# Minibinder mutations against an amidohydrolase-related protein

A helical leucine sits in the middle of this binding site, where the binder's first and third helices both lean on it. Around it lie more leucines and alanines, with arginines at the rim. The target is an amidohydrolase-related domain-containing protein from the Terrabacteria group, and the binder has 84 residues. Every structure and binding effect described here is predicted by computation, and none has been measured.

Target sequence: MQKIFDSHFHIIDPAFPLIENNGFLPAPYTTEQYLTQLQELGLTATGGAVVSGSFQGNDQTYFEPVLKALGKNFVGITQLPTDTTDQAIRRLDGIGIKGIRFNFYRGLGTPLADVQTLARRVYDLCGWQTEFYLNLATADPALLKLILALPKVSIDHLGMAKVANDDLKRLLAAGIPLRLTGFGRVAYSRAELTALIPGLYQENPDGLIFGSDLPGTRAKYSFTMADVDLVAEALHHDPKAIEKVLRSNGENWYL

Starting binder: KKKYTFYDLLMFAMDGFFRSALSRSRRGESSDDLADEIVDRFARDRDISESEKEAMRKRLAFFFDLFFGDDGSSFFDDFRRRSR

Folding the sequences together gives this model.
């Protein structure tokens, strides 16, 4: 069984509020289904981050039973209204939420001043990180300036779209982790990822953080062991590098 | 144990060096050299490892390239044009 820290997966429990997007509502995907699927793939998650999708909106009630079931090495990454009170943030921290995510990929973005203010507040109050779901090839330069100014920030899914390798390396060199997630969604083929990863790892061995993006409701193909195997192949089967990218980098960043 | 973040560095830079950095950038000094000097001053009385200092230098230089405009070395030039 390969051990991972799964930095990015979703739980979709219809017992809690779900929001349709243009008539689309994702299929249920419970904590039990998640753990069963990992076991069938030959994976054991030693920890991870449950991330809210657009289908959860601003509902956080599903986190408490999910995080209780998964255990203390699992955290929640939520989305919040910009006027969320300090008291509410501290309460969410107490149930295991450790970050917020801004979606600049499909949604209308929150005004950048409000993004900056909320991201700084959650960090100052509770040490939370901010995650950015964006198309790096088309992102507003003002958003990139904001990201560079934040105290603890990471970028989802390698930024989704292809950019020059040196652009990704510069983010890593600046200490901004790139989450190696979104297999089947990012603009890179498995062969392109295999070619890309060695240079990114060399640039910052701490900066690539693996995650499954299960259940992958918007992916062209299901996450499989082939996505794990490409990481190992790209790192030339170096057990230290594999352990860092698949597990310890995520543990160090999130826990 | 106090852990310093890039935000601490950025506030230090903006409080003491912003006009100087802007003027030097306009005269063609590289963002790497500007960041080097500011980070060295920031770290002078702070317990910051060499690897942390290097990450701070690179991030501050990157921030300066974006903030002061491109100097022909911005690797986001194509990216910024497409983002408009």
């Amino acid at each position: 069984m390969q051990k991972i820290f799964d930095s990015h997966f979703h739980i979709i429990d219809p017992a809690f509020p779900l929001i349709e997007n243009n008539g689309f509502l994702p299929a249920p995907y419970t904590t039990e289904q998640y753990l069963t699927q990992l076991q069938e793939l030959g994976l054991t998650a030693t920890g991870g981050a449950v991330v809210s999708g657009s289908f959860q909106g601003n509902d956080q009630t599903y986190f408490e039973p999910v995080l209780k079931a998964l255990g203390k090495n699992f955290v929640g990454i939520t989305q919040l209204p910009t006027d969320t009170t300090d008291q509410a943030i501290r309460r969410l921290d107490g149930i295991g939420i450790k970050g917020i995510r801004f979606n600049f990929y499909r949604g209308l973005g929150t005004p950048l001043a409000d993004v900056q203010t909320l991201a700084r507040r959650v960090y100052d109050l509770c040490g939370w990180q901010t995650e950015f779901y964006l198309n790096l090839a088309t992102a507003d330069p003002a958003l990139l300036k904001l990201i560079l100014a934040l105290p603890k920030v990471s970028i989802d899914h390698l930024g989704m779209a292809k950019v020059a390798n040196d652009d990704l390396k510069r983010l890593l060199a600046a200490g901004i982790p790139l989450r190696l997630t979104g297999f089947g969604r990012v603009a890179y083929s498995r062969a392109e990822l295999t070619a890309l990863i060695p240079g990114l790892y060399q640039e910052n061995p701490d900066g690539l953080i693996f995650g499954s993006d299960l259940p992958g409701t918007r992916a062209k193909y299901s996450f499989t062991m082939a996505d794990v195997d490409l990481v190992a192949e790209a790192l030339h089967h170096d057990p230290k590098a594999i352990e860092k990218v698949l597990r310890s980098n995520g543990e160090n960043w999130y826990l | 144990k106090k852990k310093y973040t890039f935000y601490d560095l950025l506030m230090f830079a903006m409080d003491g060096f912003f006009r100087s950095a802007l003027s030097r950038s306009r005269r063609g000094e590289s963002s790497d050299d500007l960041a080097d000097e500011i980070v060295d001053r920031f770290a002078r009385d702070r317990d910051i490892s060499e690897s942390e200092k290097e990450a701070m230098r690179k991030r501050l230089a990157f921030f300066f390239d974006l903030f002061f405009g491109d100097d022909g070395s911005s690797f986001f030039d194509d990216f910024r044009r497409r983002s408009r």

The central leucine is the target's Leu148, covered at the start by the binder's Phe6, Arg59, Phe62 and Leu66. Each mutant is built from and compared with the incumbent, the best design so far.

## Y7Q

Y7Q leaves the modelled interface essentially unchanged. The binder's Tyr7, in helix 1, rests against the target's Arg120 and Pro151, and glutamine does the same. An aromatic ring seems unnecessary at this partly polar edge, but with nothing gained the incumbent stays.

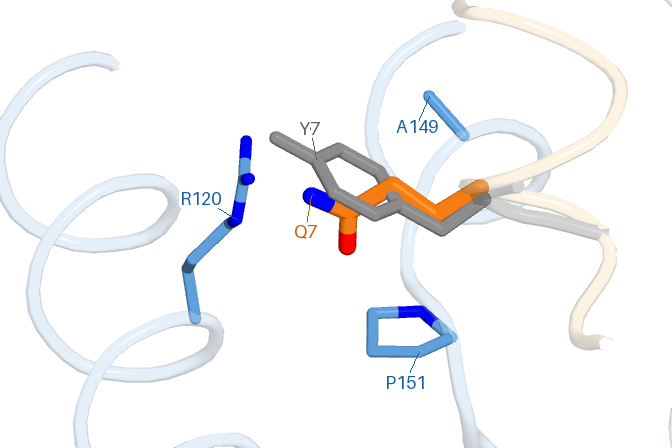
Y7Q beside the target's Arg120, Ala149 and Pro151, with the old side chain gray, the new one orange and target residues blue. Dashes in these pictures mark polar contacts in a single prediction; some don't hold up in repeat predictions, and the text doesn't count them.

## F62L, F75K, F76E and S83N

With F62L, F75K, F76E and S83N together, the modelled interface holds about level. In binder helix 3, Leu62 keeps the phenylalanine's contacts with the target's Leu148 and Arg170 but no longer reaches Leu171. The binder's Leu66 also slips off Leu148.

The binder's loop residue Phe75 lies against the target's Asp167 and Arg170, and Phe76 against Leu144 and Asp167; their charged replacements find no steady partner. Position 83, in helix 4, goes from grazing the target's Ala137 to grazing Asp167. So much lost packing at so little cost suggests that the loop rings are secondary, although compensation among the mutations is possible. None is kept.

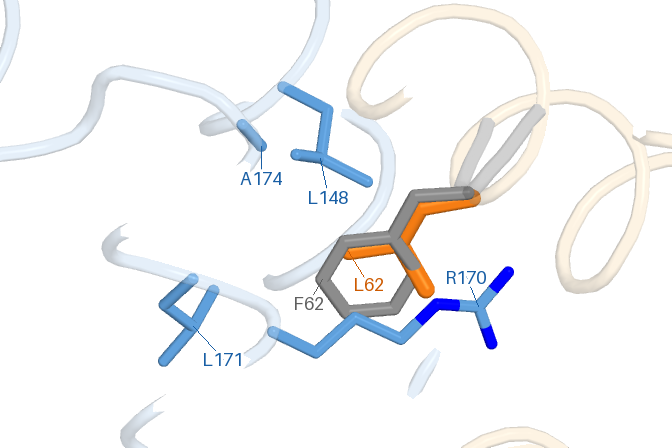
F62L with the target's Leu148, Arg170, Leu171 and Ala174.

## L66F

The modelled interface deteriorates with L66F. Leu66, in binder helix 3, fits against the target's Leu144, Lys145 and Leu148 and has a backbone hydrogen bond with Lys145. The mutant cannot be placed with confidence, so its contacts are unknown. Phenylalanine is also hydrophobic, which points to shape as the likely problem: this surface may suit a compact, branched side chain.

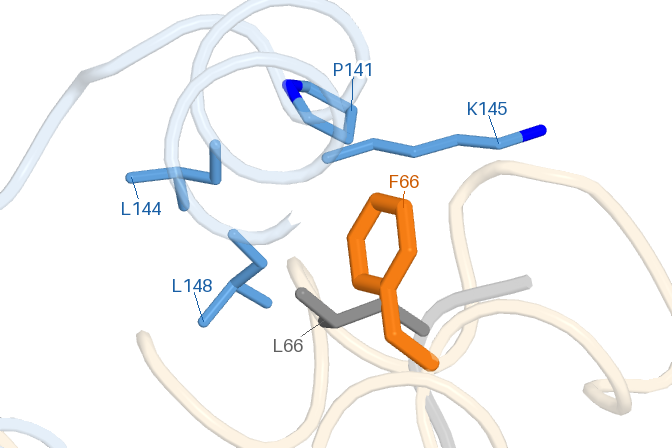
L66F with the target's Pro141, Leu144, Lys145 and Leu148.

## Y7H and S83N

Pairing Y7H with S83N makes no clear difference to the modelled interface. The binder's His7 stays against the target's Arg120 and hydrogen-bonds to it, as an unprotonated ring nitrogen can, but loses Pro151. Asn83 settles on the target's Thr138, where serine only brushed Ala137. These exchanges may simply balance, and the incumbent is retained.

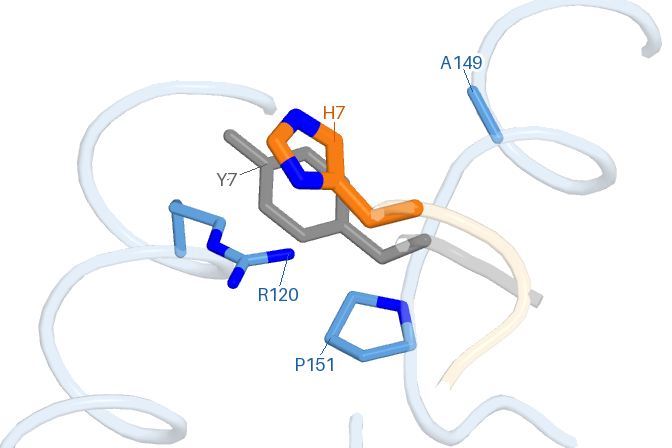
Y7H with the target's Arg120, Ala149 and Pro151.

## F6L and K58R

Under F6L and K58R, the modelled interface deteriorates. The binder's Phe6 covers the target's Leu148 and Ala149 from helix 1, while Lys58 rests on Ala173 from helix 3. No reliable pose emerges for the mutant. Leucine may cover less of the hydrophobic patch, or arginine may be too bulky beside Ala173; the pair does not separate these possibilities.

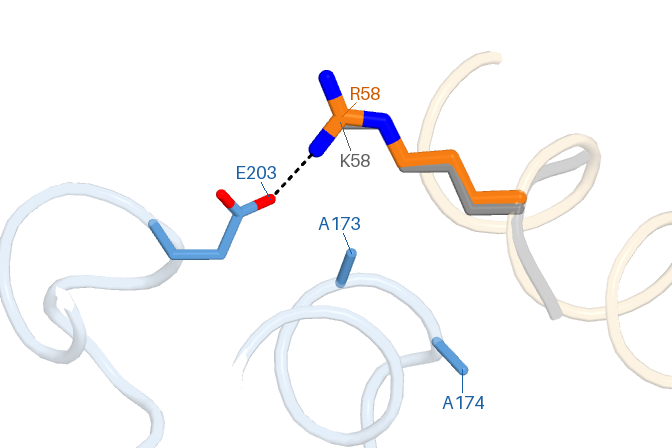
K58R with the target's Ala173, Ala174 and Glu203.

## F6V and A61Q

F6V with A61Q gives a modelled interface that deteriorates, and the binder's placement is uncertain. Valine offers far less surface than phenylalanine to the target's Leu148 and Ala149. Glutamine adds length in binder helix 3, where Ala61 only skims the target's Arg170. Both mutants lacking Phe6 fare worse, which hints that the ring matters, but each carries another mutation.

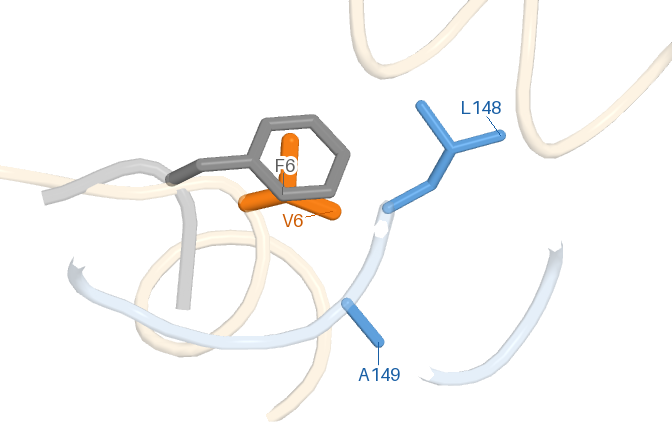
F6V with the target's Leu148 and Ala149.

## F63Q and F67W

With F63Q and F67W, the modelled interface deteriorates sharply. Both phenylalanines belong to binder helix 3 and touch the target only lightly, Phe63 at Lys145, Leu148 and Ala149, and Phe67 at Lys145. The mutant has no trustworthy pose, and such faint contacts do not explain so large a loss. Perhaps these rings support the binder's own fold, which a polar glutamine or a larger tryptophan could disturb.

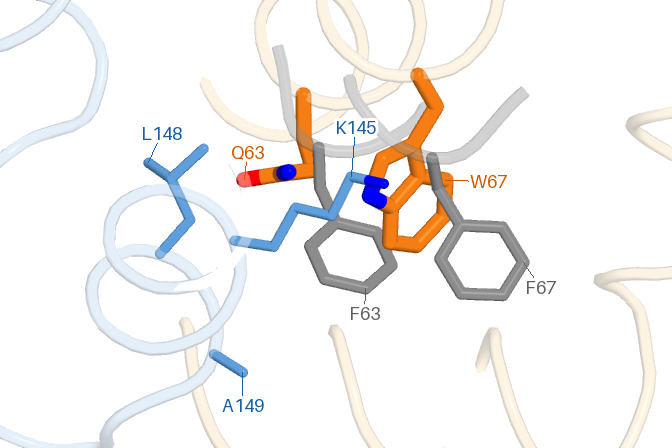
F63Q and F67W laid onto the earlier design's pose, with the target's Lys145, Leu148 and Ala149.

## D65L

On its own, D65L makes the modelled interface deteriorate. Asp65, in binder helix 3, forms a salt bridge with the target's Arg170. Leucine is similar in size but has no charge, and the mutant's position on the target becomes uncertain. Loss of the charge pair is the simplest explanation.

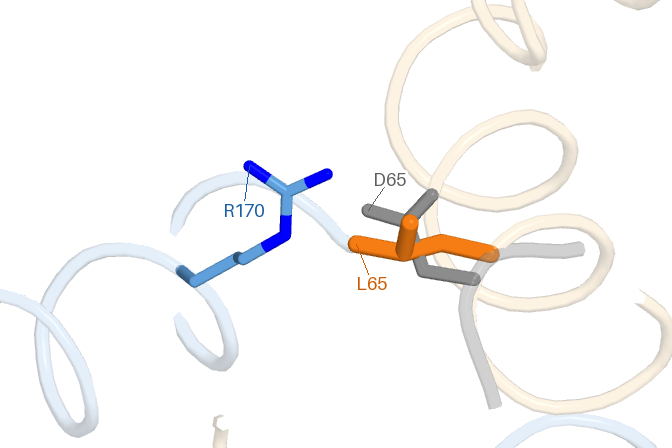
D65L with the target's Arg170.

## R59S and R82L

The modelled interface deteriorates severely when R59S joins R82L, leaving no dependable pose. From binder helix 3, Arg59 lies across the target's Leu148 and Ala174 and hydrogen-bonds to the backbone of Ile147, Leu148 and Leu150. Carbonyls left exposed at the end of a helix are good partners for a guanidinium group, and serine is too short to substitute. Arg82, in binder helix 4, has no lasting target contact, so R59S is the likelier cause, though it is not tested alone.

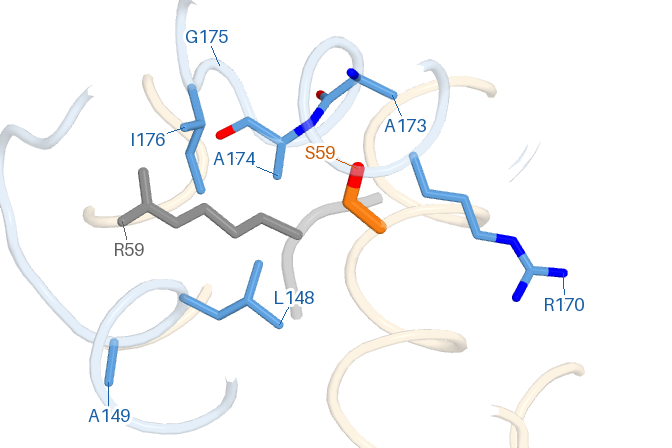
R59S with the target's Leu148, Ala149, Arg170 and Ala173 through Ile176.

## A61V and L66M

Combining A61V and L66M, the modelled interface deteriorates and the pose is unresolved. Valine, which helices accommodate less readily than alanine, enlarges binder position 61 near the target's Arg170. Methionine trades Leu66's branched shape for a flexible chain over the target's Leu144, Lys145 and Leu148. The result fits a preference for leucine at 66, but either mutation could be responsible.

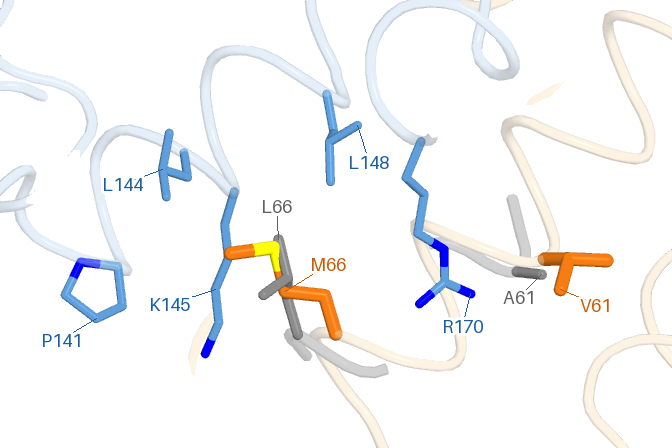
L66M and A61V with the target's Pro141, Leu144, Lys145, Leu148 and Arg170.

## K58S and F79H

With K58S and F79H, the modelled interface improves. The binder's Ser58 still touches the target's Ala173, using a much shorter, uncharged side chain. In binder helix 4, Phe79 packs against the target's Leu136 and Val163, whereas His79 hydrogen-bonds to Asp167 instead. The binder's Leu66 loses touch with Leu148. The new polar contact or the removal of a positive charge near the target's Arg170 could account for the gain. Both mutations enter the incumbent.

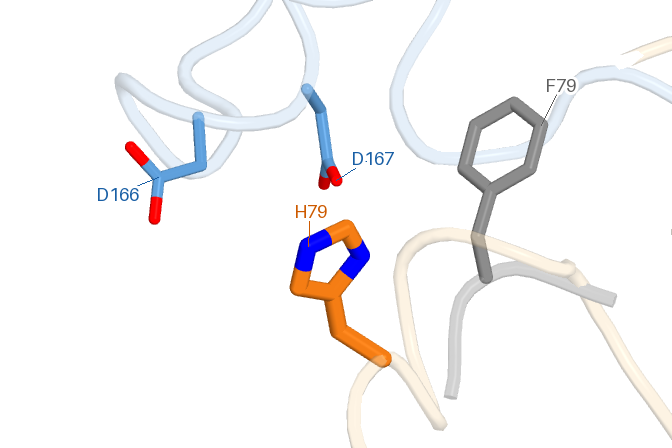
F79H with the target's Asp166 and Asp167, the old binder laid onto the new pose.

## A61M

A61M causes the modelled interface to deteriorate. Like alanine, the binder's Met61 hardly meets the target's Arg170, and Leu66 even regains Leu148, so the contacts do not explain the loss. All the mutants with a larger residue at 61 fare worse, and this one isolates the position. Alanine appears to be preferred, which also weakens the earlier evidence against F6V and L66M.

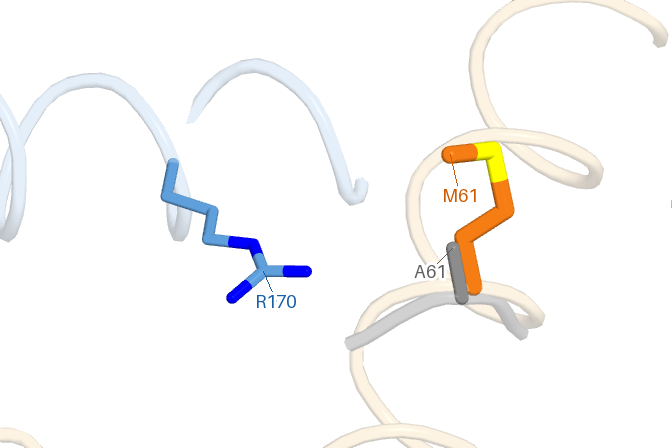
A61M with the target's Arg170.

## D65A

The modelled interface deteriorates under D65A. The salt bridge from binder position 65 to the target's Arg170 dwindles to a glancing contact. The binder's Phe75 picks up the target's Asp167, but Phe63 comes off Leu148 and Phe67 off Lys145. Since both leucine and alanine fall short, the negative charge is probably what counts.

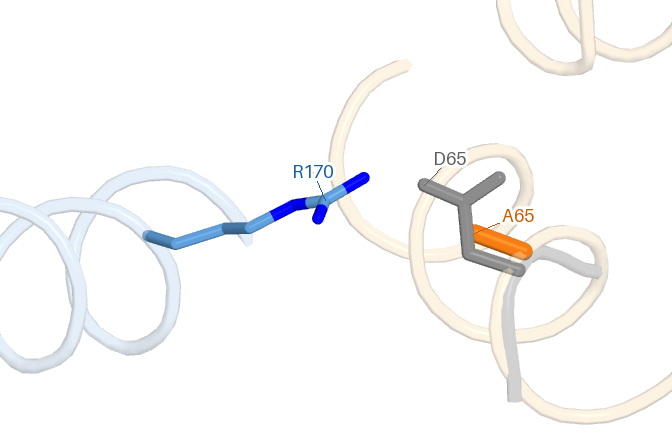
D65A with the target's Arg170.

## A55V

A55V improves the modelled interface. Ala55, in binder helix 3, only brushes the target's Ala173 and Ala174, while valine packs against Ala174. The binder's Arg59 also gains a hydrogen bond to the Ala174 backbone and gives up contact with Ile176. The added methyl groups plausibly fill a small gap beside this anchoring arginine. The mutation is carried forward.

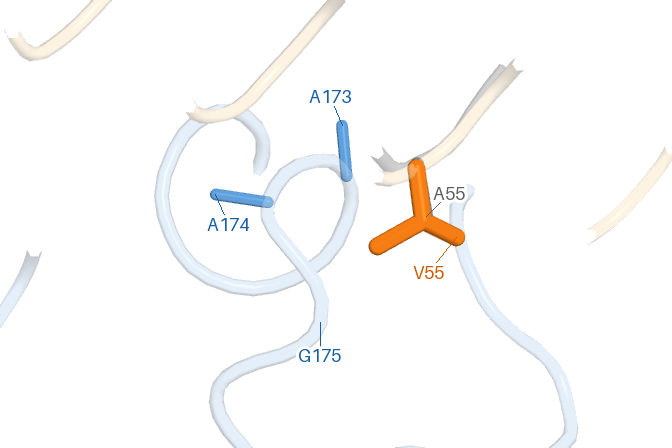
A55V with the target's Ala173, Ala174 and Gly175.

## K2R, K3P, Y4D and Y7H

When K2R, K3P, Y4D and Y7H arrive together, the modelled interface improves. The binder's N-terminal Lys2, Lys3 and Tyr4 have no steady target contacts, yet their replacements all engage. Arg2 hydrogen-bonds to the backbone of the target's Tyr123, Asp124 and Leu125 and packs along Tyr123, Asp124, Cys126 and Gly127, apparently capping another helix end. Pro3 has a backbone hydrogen bond with Tyr123 and may stiffen the loop. Asp4 forms a salt bridge with the target's Arg120 and rests on Pro151.

His7 preserves the packing and hydrogen bond that Tyr7 makes with Arg120 in the incumbent. The pose shifts, and the binder's Thr5 leaves Pro151 while Phe75 leaves Arg170. The newly engaged loop is the probable source of the gain, although no single mutation can be credited. All four are kept.

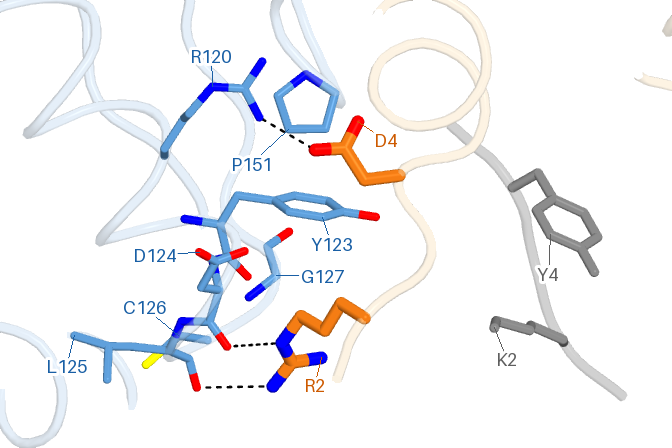
K2R and Y4D with the target's Arg120, Tyr123 through Gly127 and Pro151, the old binder laid onto the new pose.

## The resulting design

The best design overall carries K2R, K3P, Y4D, Y7H, A55V, K58S and F79H. Its modelled interface is confidently placed and greatly improved over the start.

Final binder: KRPDTFHDLLMFAMDGFFRSALSRSRRGESSDDLADEIVDRFARDRDISESEKEVMRSRLAFFFDLFFGDDGSSFFDDHRRRSR

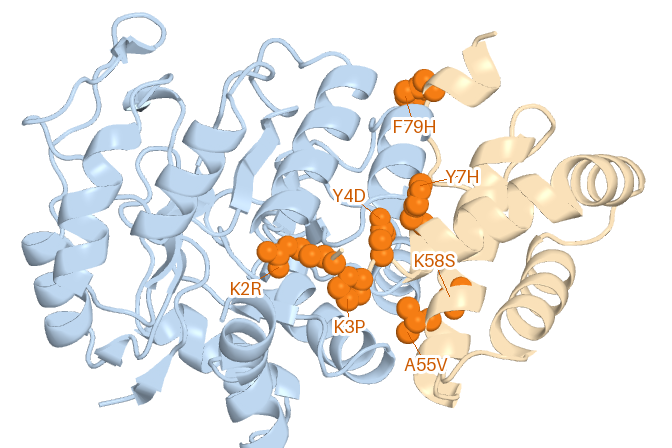
The final complex, with the target pale blue, the binder pale orange and side chains that differ from the start as orange spheres.

## What the target wants

The predictions favor hydrophobic cover for the target's Leu144, Leu148 and Ala149, supplied by the binder's Phe6, Phe62, Phe63 and Leu66. Beside it, they favor valine at binder position 55 against the target's Ala174. At the rim, they favor binder arginines at 59 and 2 that reach exposed target backbone, and aspartates at 65 and 4 facing the target's Arg170 and Arg120. Of these charged residues, only Asp65 is tested alone.

Binder position 7 tolerates tyrosine, glutamine or histidine, and the rings at 62, 75 and 76 appear negotiable. Ser58 and His79 are supported only as a pair, and His79 is not among the final design's steady contacts.

The predictions argue against enlarging the binder's Ala61, removing the charge at 65 or putting phenylalanine at 66. Replacing Phe6, Arg59, Phe63 or Phe67 also looks risky, though that evidence comes from combined mutations.